The target is the Arm DNA-binding domain-containing protein from Bacteroides fragilis: MANLFITIVPTKKMLNGKHKVRIAVSHNLATRYIPTNIIIDAENEFKNGKVVKRPDKDILNARLKKIYDMYYERCMKIEYANTLTCTQLIKYCIFAESR

The first running best is an antibody Fv, with each chain numbered sequentially: VH: QVQLQESGPGLVKPSETLSLTCTVSGGSILSYDVSWGWIRQPPGKGLEWIGSIDDFGTAYYNPSLKSRVTISVDTSKNQFSLKMNSMTAADTAVYYCARMQFLFVFGDEIESFFAFAYWGQGTLVTVSS VL: QSALTQPPSVSGAPGQRVAISCTGSSANIGAGGHVHWYQQLPRTAPKLLIYGTSNRPSGVPDRFSGSQSGTSASLVITGLQPEDEADYFCQSSDDYGRYSVFGTGTKVTVL

Co-folded model of the target and the binder:
């Protein structure tokens, strides 16, 4: 089954030097990253799956948890997920209707 | 599918407050990863973003209008609203509500963009004495 | 906070190519902001035409294309059709949706 976690990809820095927080999805020996609109100023503002070292970290982490839970729920509802590539699984989770 | 409809007065007196409401149907005002925006267009002129409110209830405003604009959500009615104080003739425009949402591109990397994908039909507001 | 600059009008005969420029600054397009384009047919609401510089939503013909470089963006219409006669607006926004600025608009006339 798919494994999901919150991360940054340090080698995928934005042009202004900032980092977009992403939901990593690992499925069938592949990992792809779903971008979020949560952006941090530096790599050291992210540790162990959480935003750290900024005044608004609790708000950002709450938003990230909501996004993570949404994707997790959608991914876990997929029948015959083992027949899908990682990309196909992600497309299903992105385009699934929200409750 | 999501549909948006503006409602409110078509005529406002100078110095008074405009109050508009956008009713959302075919979807929830509480949808994840969306923003609900107001955009206006003076007759024969371009579009001006007024402000938006995100799915966490945080509002963002055009700095040039911020001092007189308030955007809010009424979840029980599946609506969001615009209040604009101190109206003048320069505020005569068609007012649109719209929904921003993520649009994804699947290449070597997954990319996302946040754009106004759904628009109301617009409502003309005239400011006249 | 200034609007993005577009030519007021462009024109072409059916089948021709027209291009619409959208000029911003280092504060918007040049700061890594992506450009979106909207088509507004007469007496209708704007409709999303191009997003993220060059991507077409479902239902938008491939004769519409977009590009972006430096502080400017461009929308190109090839094979111009009578139904393309409309106003076209560019938009720059951040990835958060916290800020948005529209272009001044361009009227496309089909001769």
């Amino acid at each position: 089954m798919a494994n999901l976690f919150i991360t940054i990809v340090p080698t995928k820095k934005m042009l202004n030097g900032k980092h977009k927080v992403r939901i990593a999805v690992s499925h069938n020996l592949a990992t792809r990253y779903i971008p979020t609109n949560i952006i941090i100023d530096a790599e050291n503002e992210f540790k162990n799956g959480k935003v750290v070292k900024r005044p608004d970290k609790d708000i950002l982490n709450a938003r990230l948890k909501k996004i993570y839970d949404m994707y997790y729920e959608r991914c876990m509802k997929i029948e015959y997920a083992n027949t899908l590539t990682c990309t196909q699984l992600i497309k299903y989770c992105i385009f699934a209707e929200s409750r | 599918q999501v549909q948006l409809q503006e409602s409110g007065p078509g005529l406002v007196k100078p110095s008074e407050t405009l109050s508009l409401t956008c009713t959302v149907s075919g979807g929830s005002i509480l949808s994840y990863d969306v923003s609900w925006g107001w955009i206006r267009q003076p007759p024969g002129k371009g579009l001006e973003w007024i402000g938006s409110i995100d799915d966490f209830g945080t509002a963002y405003y055009n700095p040039s209008l911020k001092s007189r604009v308030t955007i809010s959500v009424d979840t029980s009615k599946n609506q969001f609203s615009l209040k604009m104080n101190s109206m003048t003739a320069a505020d005569t425009a068609v007012y649109y509500c719209a929904r921003m949402q993520f649009l994804f591109v699947f290449g070597d990397e997954i990319e996302s963009f946040f754009a106004f994908a759904y628009w109301g039909q617009g409502t003309l507001v005239t400011v006249s004495s | 906070q200034s609007a993005l600059t577009q030519p007021p009008s462009v024109s072409g005969a059916p089948g021709q190519r027209v291009a619409i420029s959208c000029t911003g600054s280092s504060a918007n397009i040049g700061a890594g902001g992506h450009v979106h384009w909207y088509q507004q047919l007469p007496r209708t609401a704007p409709k999303l035409l191009i997003y993220g510089t060059s991507n077409r939503p479902s239902g938008v013909p491939d004769r519409f294309s977009g590009s972006q470089s430096g502080t400017s963006a461009s929308l190109v219409i090839t094979g111009l059709q009578p139904e393309d006669e409309a106003d076209y607006f560019c938009q720059s926004s951040d990835d958060y949706g916290r800020y948005s600025v529209f272009g001044t608009g361009t009227k496309v006339t089909v001769l």

Everything here is computed, not measured: the structures are modelled, and effects on binding are judged by how well a model rates each predicted interface.

What happens when one candidate combines heavy-chain F106W and E109D with light-chain D95Y and Y96H? All four positions lie in the third CDR loops.

Prediction: this set of replacements is harmful, and the running best stays. F106 packs against target K91, I94 and F95; W106 keeps those and adds I90. D109 still touches K12 and gains a salt bridge to it. On the light chain, Y95 swaps a salt bridge with K20 for a hydrogen bond while reaching M14 and I39, and H96 keeps I39 but loses N37 and I38. The lost charge pair and the smaller ring at 96 may outweigh the gains, though no single replacement can be blamed.

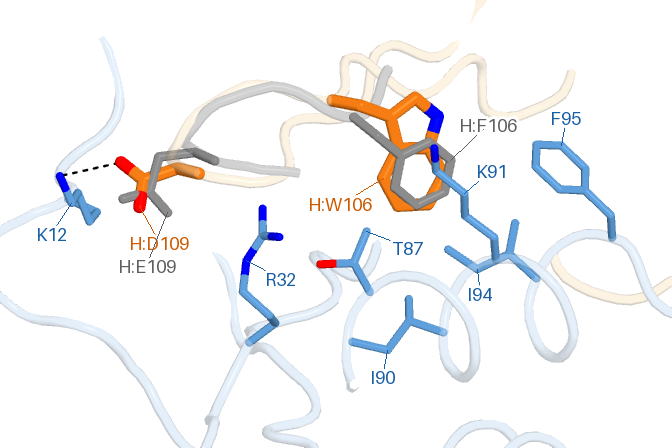
Heavy-chain F106W and E109D near target K12, I90, K91, I94 and F95, with the old side chains gray, the new ones orange and the target's residues blue. These views use one predicted model apiece and draw its polar contacts as dashes; the text goes by what most predictions agree on, which may be fewer bonds.

Heavy-chain Y32, in CDR-H1, lies against target K66 and M70, while Y60, in CDR-H2, only grazes R63. What do Y32N and Y60P do together?

Prediction: the pair ranks far worse, and the running best is kept. The model finds no reliable placement for this candidate, so there are no new contacts to read. Small, polar N32 probably cannot replace the broad aromatic surface of Y32, but P60 arrives with it, so the cause stays open.

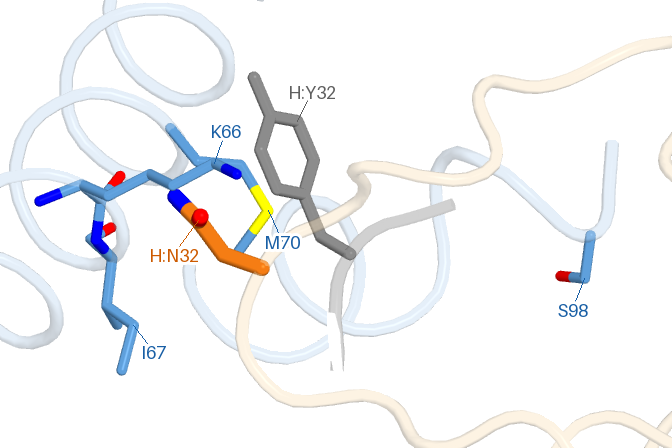
Heavy-chain Y32N near target K66, I67 and M70.

Next, heavy-chain Y32T is paired with light-chain Y96R. Y96 sits in CDR-L3 against target N37, I38 and I39. How does this candidate fare?

Prediction: it is strongly destabilizing to the complex, and neither replacement is carried forward. Again the modelled pose is unreliable. T32 is much smaller than tyrosine and has no ring, which may cost contact with K66 and M70; R96 brings a positive charge to the other edge. The two effects cannot be separated here.

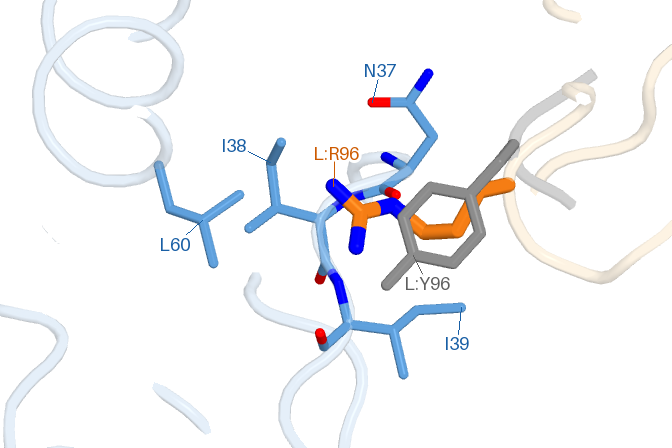
Light-chain Y96R, laid onto the earlier design's pose, near target N37, I38 and I39.

What if CDR-H3 takes G107Q, E109D and I110M while the light chain takes D95Y?

Prediction: this candidate is inferior by a wide margin, and the running best stands. In the running best, G107 makes a backbone hydrogen bond to target R32, E109 touches K12, I110 packs against R32, P35 and I90, and light-chain D95 pairs with K20. No trustworthy pose replaces these contacts. Losing the negative charge of D95 beside a lysine is one plausible cost among four changes.

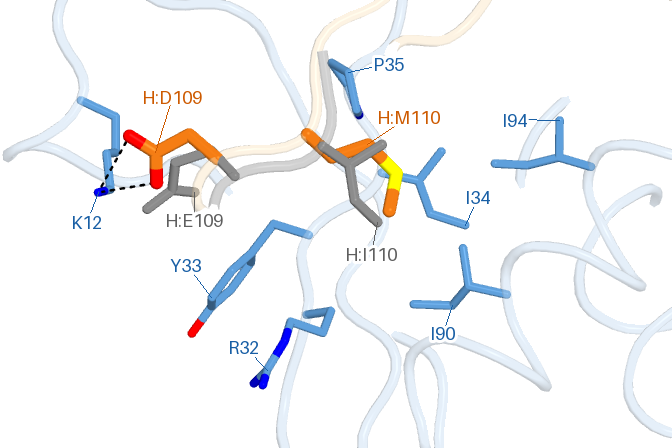
Heavy-chain I110M and E109D near target K12, R32, P35 and I90.

Consider four heavy-chain replacements: F56D in CDR-H2, with G107D, D108E and I110T in CDR-H3. Where does this candidate rank?

Prediction: far lower, so the running best does not change. F56 had covered target R63 and K66; D56 makes only slight contact with R63, and the T58 hydrogen bond to R63 disappears. The backbone bonds from 107 and 108 to R32 are lost, and T110 keeps P35 but not R32 or I90. E111 gains salt bridges with K20 and R22, and the S112 backbone bonds to K20. These additions apparently do not repay the loss of hydrophobic cover.

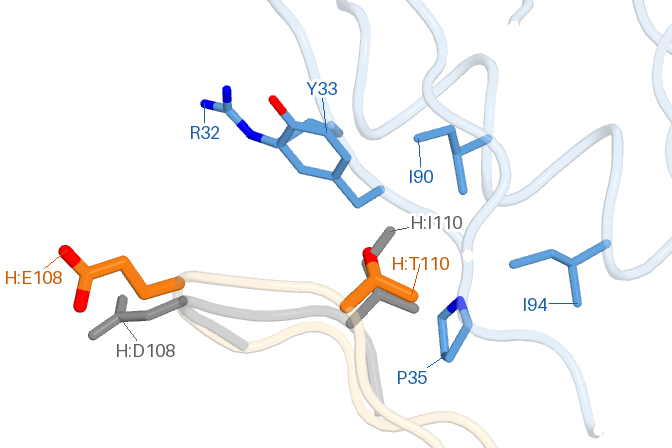
Heavy-chain I110T and D108E near target R32, P35, I90 and I94.

What is the effect of heavy-chain Y60E together with light-chain Y96W?

Prediction: the pair is harmless, ranking about level, and the running best is retained. E60 gives up the faint contact with target R63. W96 loses N37 and I38, keeping only light contact with I39 and R54, yet neighboring light-chain D95 gains a salt bridge with K18. That new charge pair may offset the lost packing.

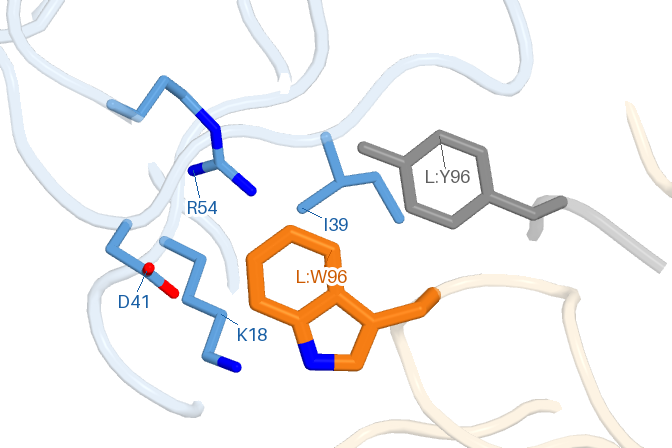
Light-chain Y96W near target K18, I39, D41 and R54, with the old binder laid onto the new pose.

Heavy-chain F104, in CDR-H3, packs against target I34 and I94, and nearby G107 bonds through its backbone to R32. What do F104V and G107D do?

Prediction: together they are severely harmful, and the running best remains. The pose is too uncertain to show what replaces the old contacts. Valine is still hydrophobic but smaller and not aromatic, so it may underfill the space beside the isoleucines; the change at 107 could contribute as well.

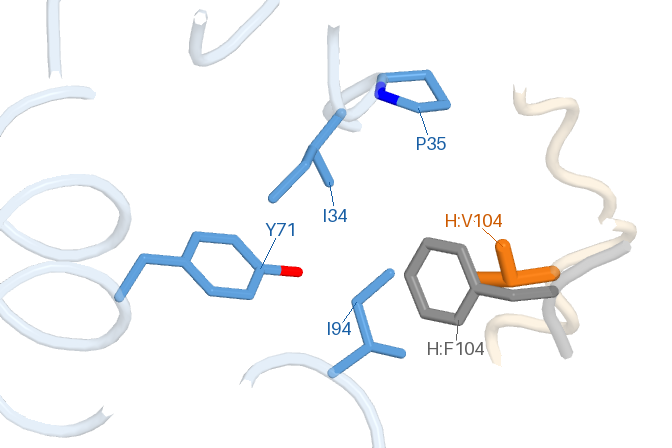
Heavy-chain F104V near target I34, P35 and I94.

How does a candidate with heavy-chain F106L and S112D, both in CDR-H3, compare?

Prediction: it ranks much worse, and the running best is unchanged. L106 holds on to target K91 but loses I94 and F95. D112, where serine had made only slight contact, forms a salt bridge with K20 and packs against P35. F104 also reaches P35, I110 reaches I34, and light-chain Y96 reaches M14. Despite these gains, the loss of aromatic surface at 106 may dominate, though the pair does not prove it.

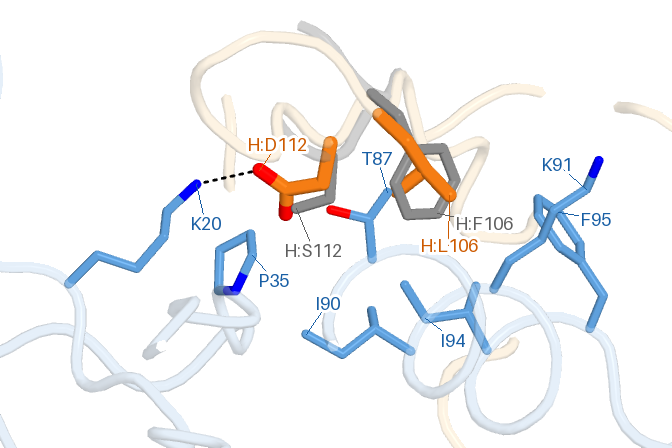
Heavy-chain F106L and S112D near target K20, P35, K91, I94 and F95.

Now heavy-chain F56Y, in CDR-H2, is joined by light-chain A31S, in CDR-L1. What follows?

Prediction: the candidate ranks better and becomes the running best. Y56 keeps its packing on target R63 but loses K66, and T58 loses its hydrogen bond to R63. S31 comes just within reach of L15, F104 adds P35, and light-chain D95 adds a hydrogen bond to N16. Tyrosine keeps an aromatic ring while tolerating polar surroundings, which may help, but these mixed contacts do not fully explain the gain.

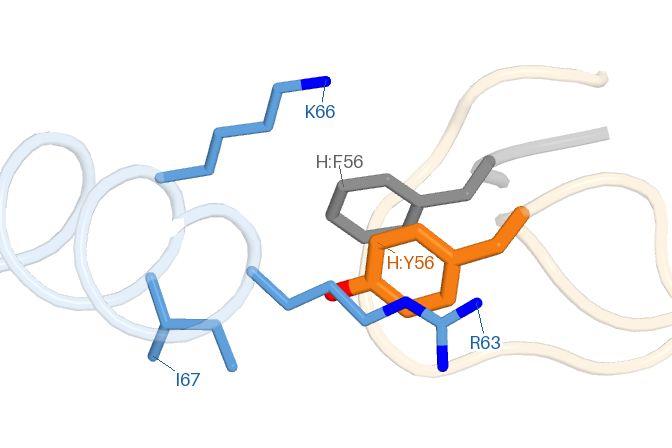
Heavy-chain F56Y near target R63, K66 and I67.

From this new running best, what do heavy-chain F102N, F104V and S112A do with light-chain Y96P?

Prediction: they destabilize the complex badly, and none is kept. Before the change, F102 packs against target T36 and N37, F104 against I34, P35 and I94, S112 against P35, and Y96 against I39. The new pose is unreliable. All four side chains become smaller or lose a ring, so reduced contact is a reasonable inference, with no one culprit.

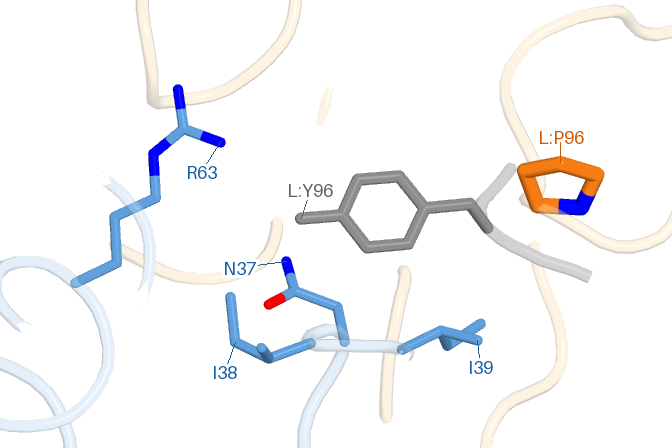
Light-chain Y96P, laid onto the earlier design's pose, near target N37, I38 and I39.

What happens when heavy-chain F102Q meets light-chain Y96R?

Prediction: this candidate is superior by the score and becomes the running best. The Q102 side chain hydrogen-bonds to the backbone of target P35, replacing packing on T36 and N37. R96 bonds to the backbone of I39 and still packs there, despite lying near like-charged R54. F114 gains N37, and the light-chain S31 backbone bonds to N16, while S112 loses P35. Polar side chains can satisfy exposed backbone, which may explain the gain. R96 also appeared beside Y32T in a very poor candidate, so it is not ruinous in every setting.

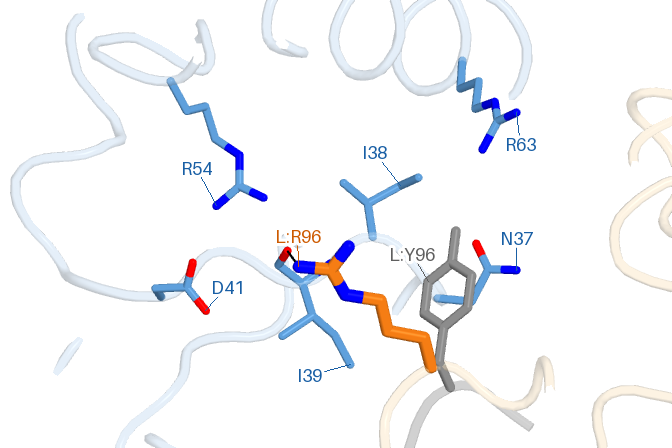
Light-chain Y96R near target I39, D41 and R54.

Can the running best take heavy-chain Y32Q and F106D?

Prediction: no, the pair is extremely harmful, and the running best stays. Y32 still covers target K66 and M70, and F106 covers K91, I94 and F95. No dependable pose emerges for the replacements. D106 would put a charge where the target offers I94 and F95, a likely mismatch, but Q32 may also contribute.

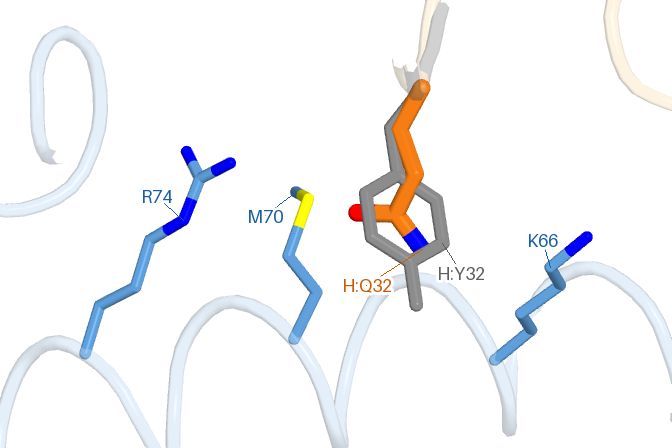
Heavy-chain Y32Q, laid onto the earlier design's pose, near target K66, M70 and R74.

What do heavy-chain S31R and S35Y, in CDR-H1, do alongside E109D in CDR-H3 and light-chain G97L in CDR-L3?

Prediction: together they are helpful, and all four are carried forward. Y35 gains a hydrogen bond to target N37, D109 adds a salt bridge to its contact with K12, and L97 lightly meets N37. D54 also pairs with R63. Against this, R31 sits near like-charged R74, and light-chain S31 loses its bond to N16. The added polar and charge pairing may outweigh that repulsion; D109 alone cannot claim the credit, since it also appeared in two poorer candidates.

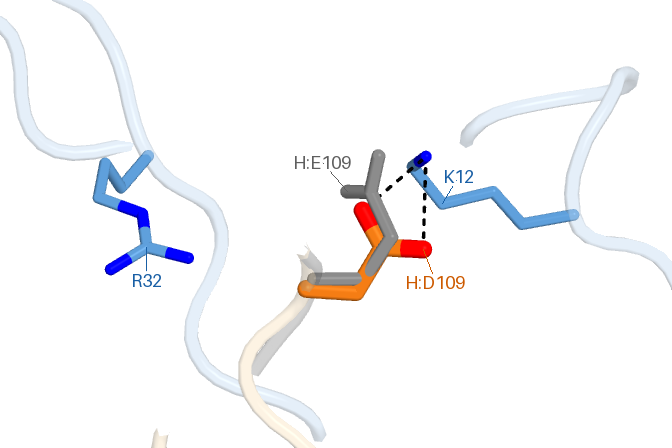
Heavy-chain E109D near target K12 and R32.

Heavy-chain M100, in CDR-H3, and light-chain H34, in CDR-L1, have no steady contact with the target. What do M100R and H34G change?

Prediction: very little; the candidate ranks about equal and is not adopted. Neither new residue touches the target. Elsewhere, heavy-chain E111 forms salt bridges with K20 and R22 and the S112 backbone bonds to K20, while light-chain D95 loses I39. The contacts do not show why these additions bring no gain.

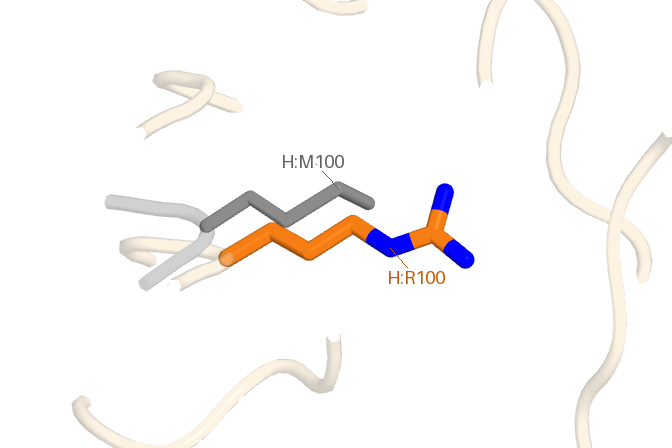
Heavy-chain M100R, with no target residue close enough to be drawn.

Finally, what do heavy-chain Y32E and light-chain G32I, in CDR-L1, do?

Prediction: the pair is neutral, and the running best is left as it is. E32 still packs against target K66 and M70, while I32 finds no steady contact. Glutamate's charge suits nearby K66, which may compensate for the lost ring, although no salt bridge is modelled.

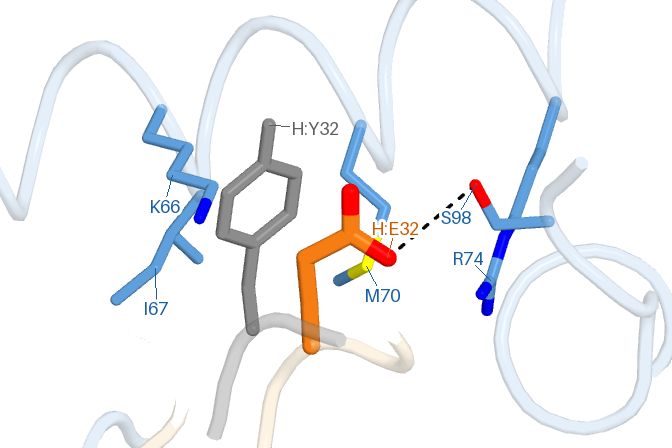
Heavy-chain Y32E near target K66, I67, M70 and R74.

The overall best is therefore the candidate with heavy-chain S31R, S35Y, F56Y, F102Q and E109D and light-chain A31S, Y96R and G97L, predicted to be far better than the starting design: VH: QVQLQESGPGLVKPSETLSLTCTVSGGSILRYDVYWGWIRQPPGKGLEWIGSIDDYGTAYYNPSLKSRVTISVDTSKNQFSLKMNSMTAADTAVYYCARMQQLFVFGDDIESFFAFAYWGQGTLVTVSS VL: QSALTQPPSVSGAPGQRVAISCTGSSANIGSGGHVHWYQQLPRTAPKLLIYGTSNRPSGVPDRFSGSQSGTSASLVITGLQPEDEADYFCQSSDDRLRYSVFGTGTKVTVL

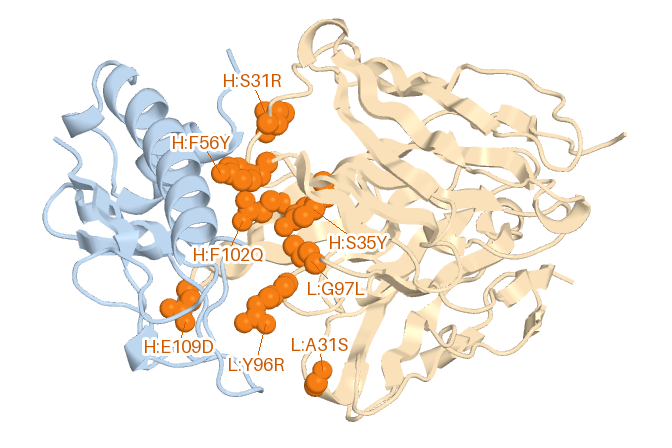
The whole final complex, with the target pale blue, the binder pale orange and the side chains that differ from the start shown as orange spheres.

What does this target want from a binder? The predictions favor a hydrophobic heavy-chain CDR-H3 core: F104 against target I34 and I94, F106 against K91, I94 and F95, and I110 against R32, P35 and I90. Every candidate that shrinks one of these side chains or puts a charge there falls sharply, and even the larger W106 comes with a loss, though always in company. G107 is best left alone, since its replacements appear only in very poor candidates; it and D108 offer backbone bonds to R32.

Around that core, the target's positive charges favor acidic partners: heavy-chain D54 for R63, D109 for K12, and light-chain D95 for K18. Replacing D95 with tyrosine accompanies losses both times. At heavy-chain 56, an aromatic ring over R63 looks preferable to aspartate. At 32, tyrosine or glutamate is tolerated beside K66 and M70, whereas N, T and Q appear only in failing combinations.

Polar reach helps at the edge: Q102 bonds to the backbone of P35, Y35 to N37, and light-chain R96 pairs with D41, although it also lies near K18 and R54. Because most replacements came in groups, these are leanings rather than proven rules.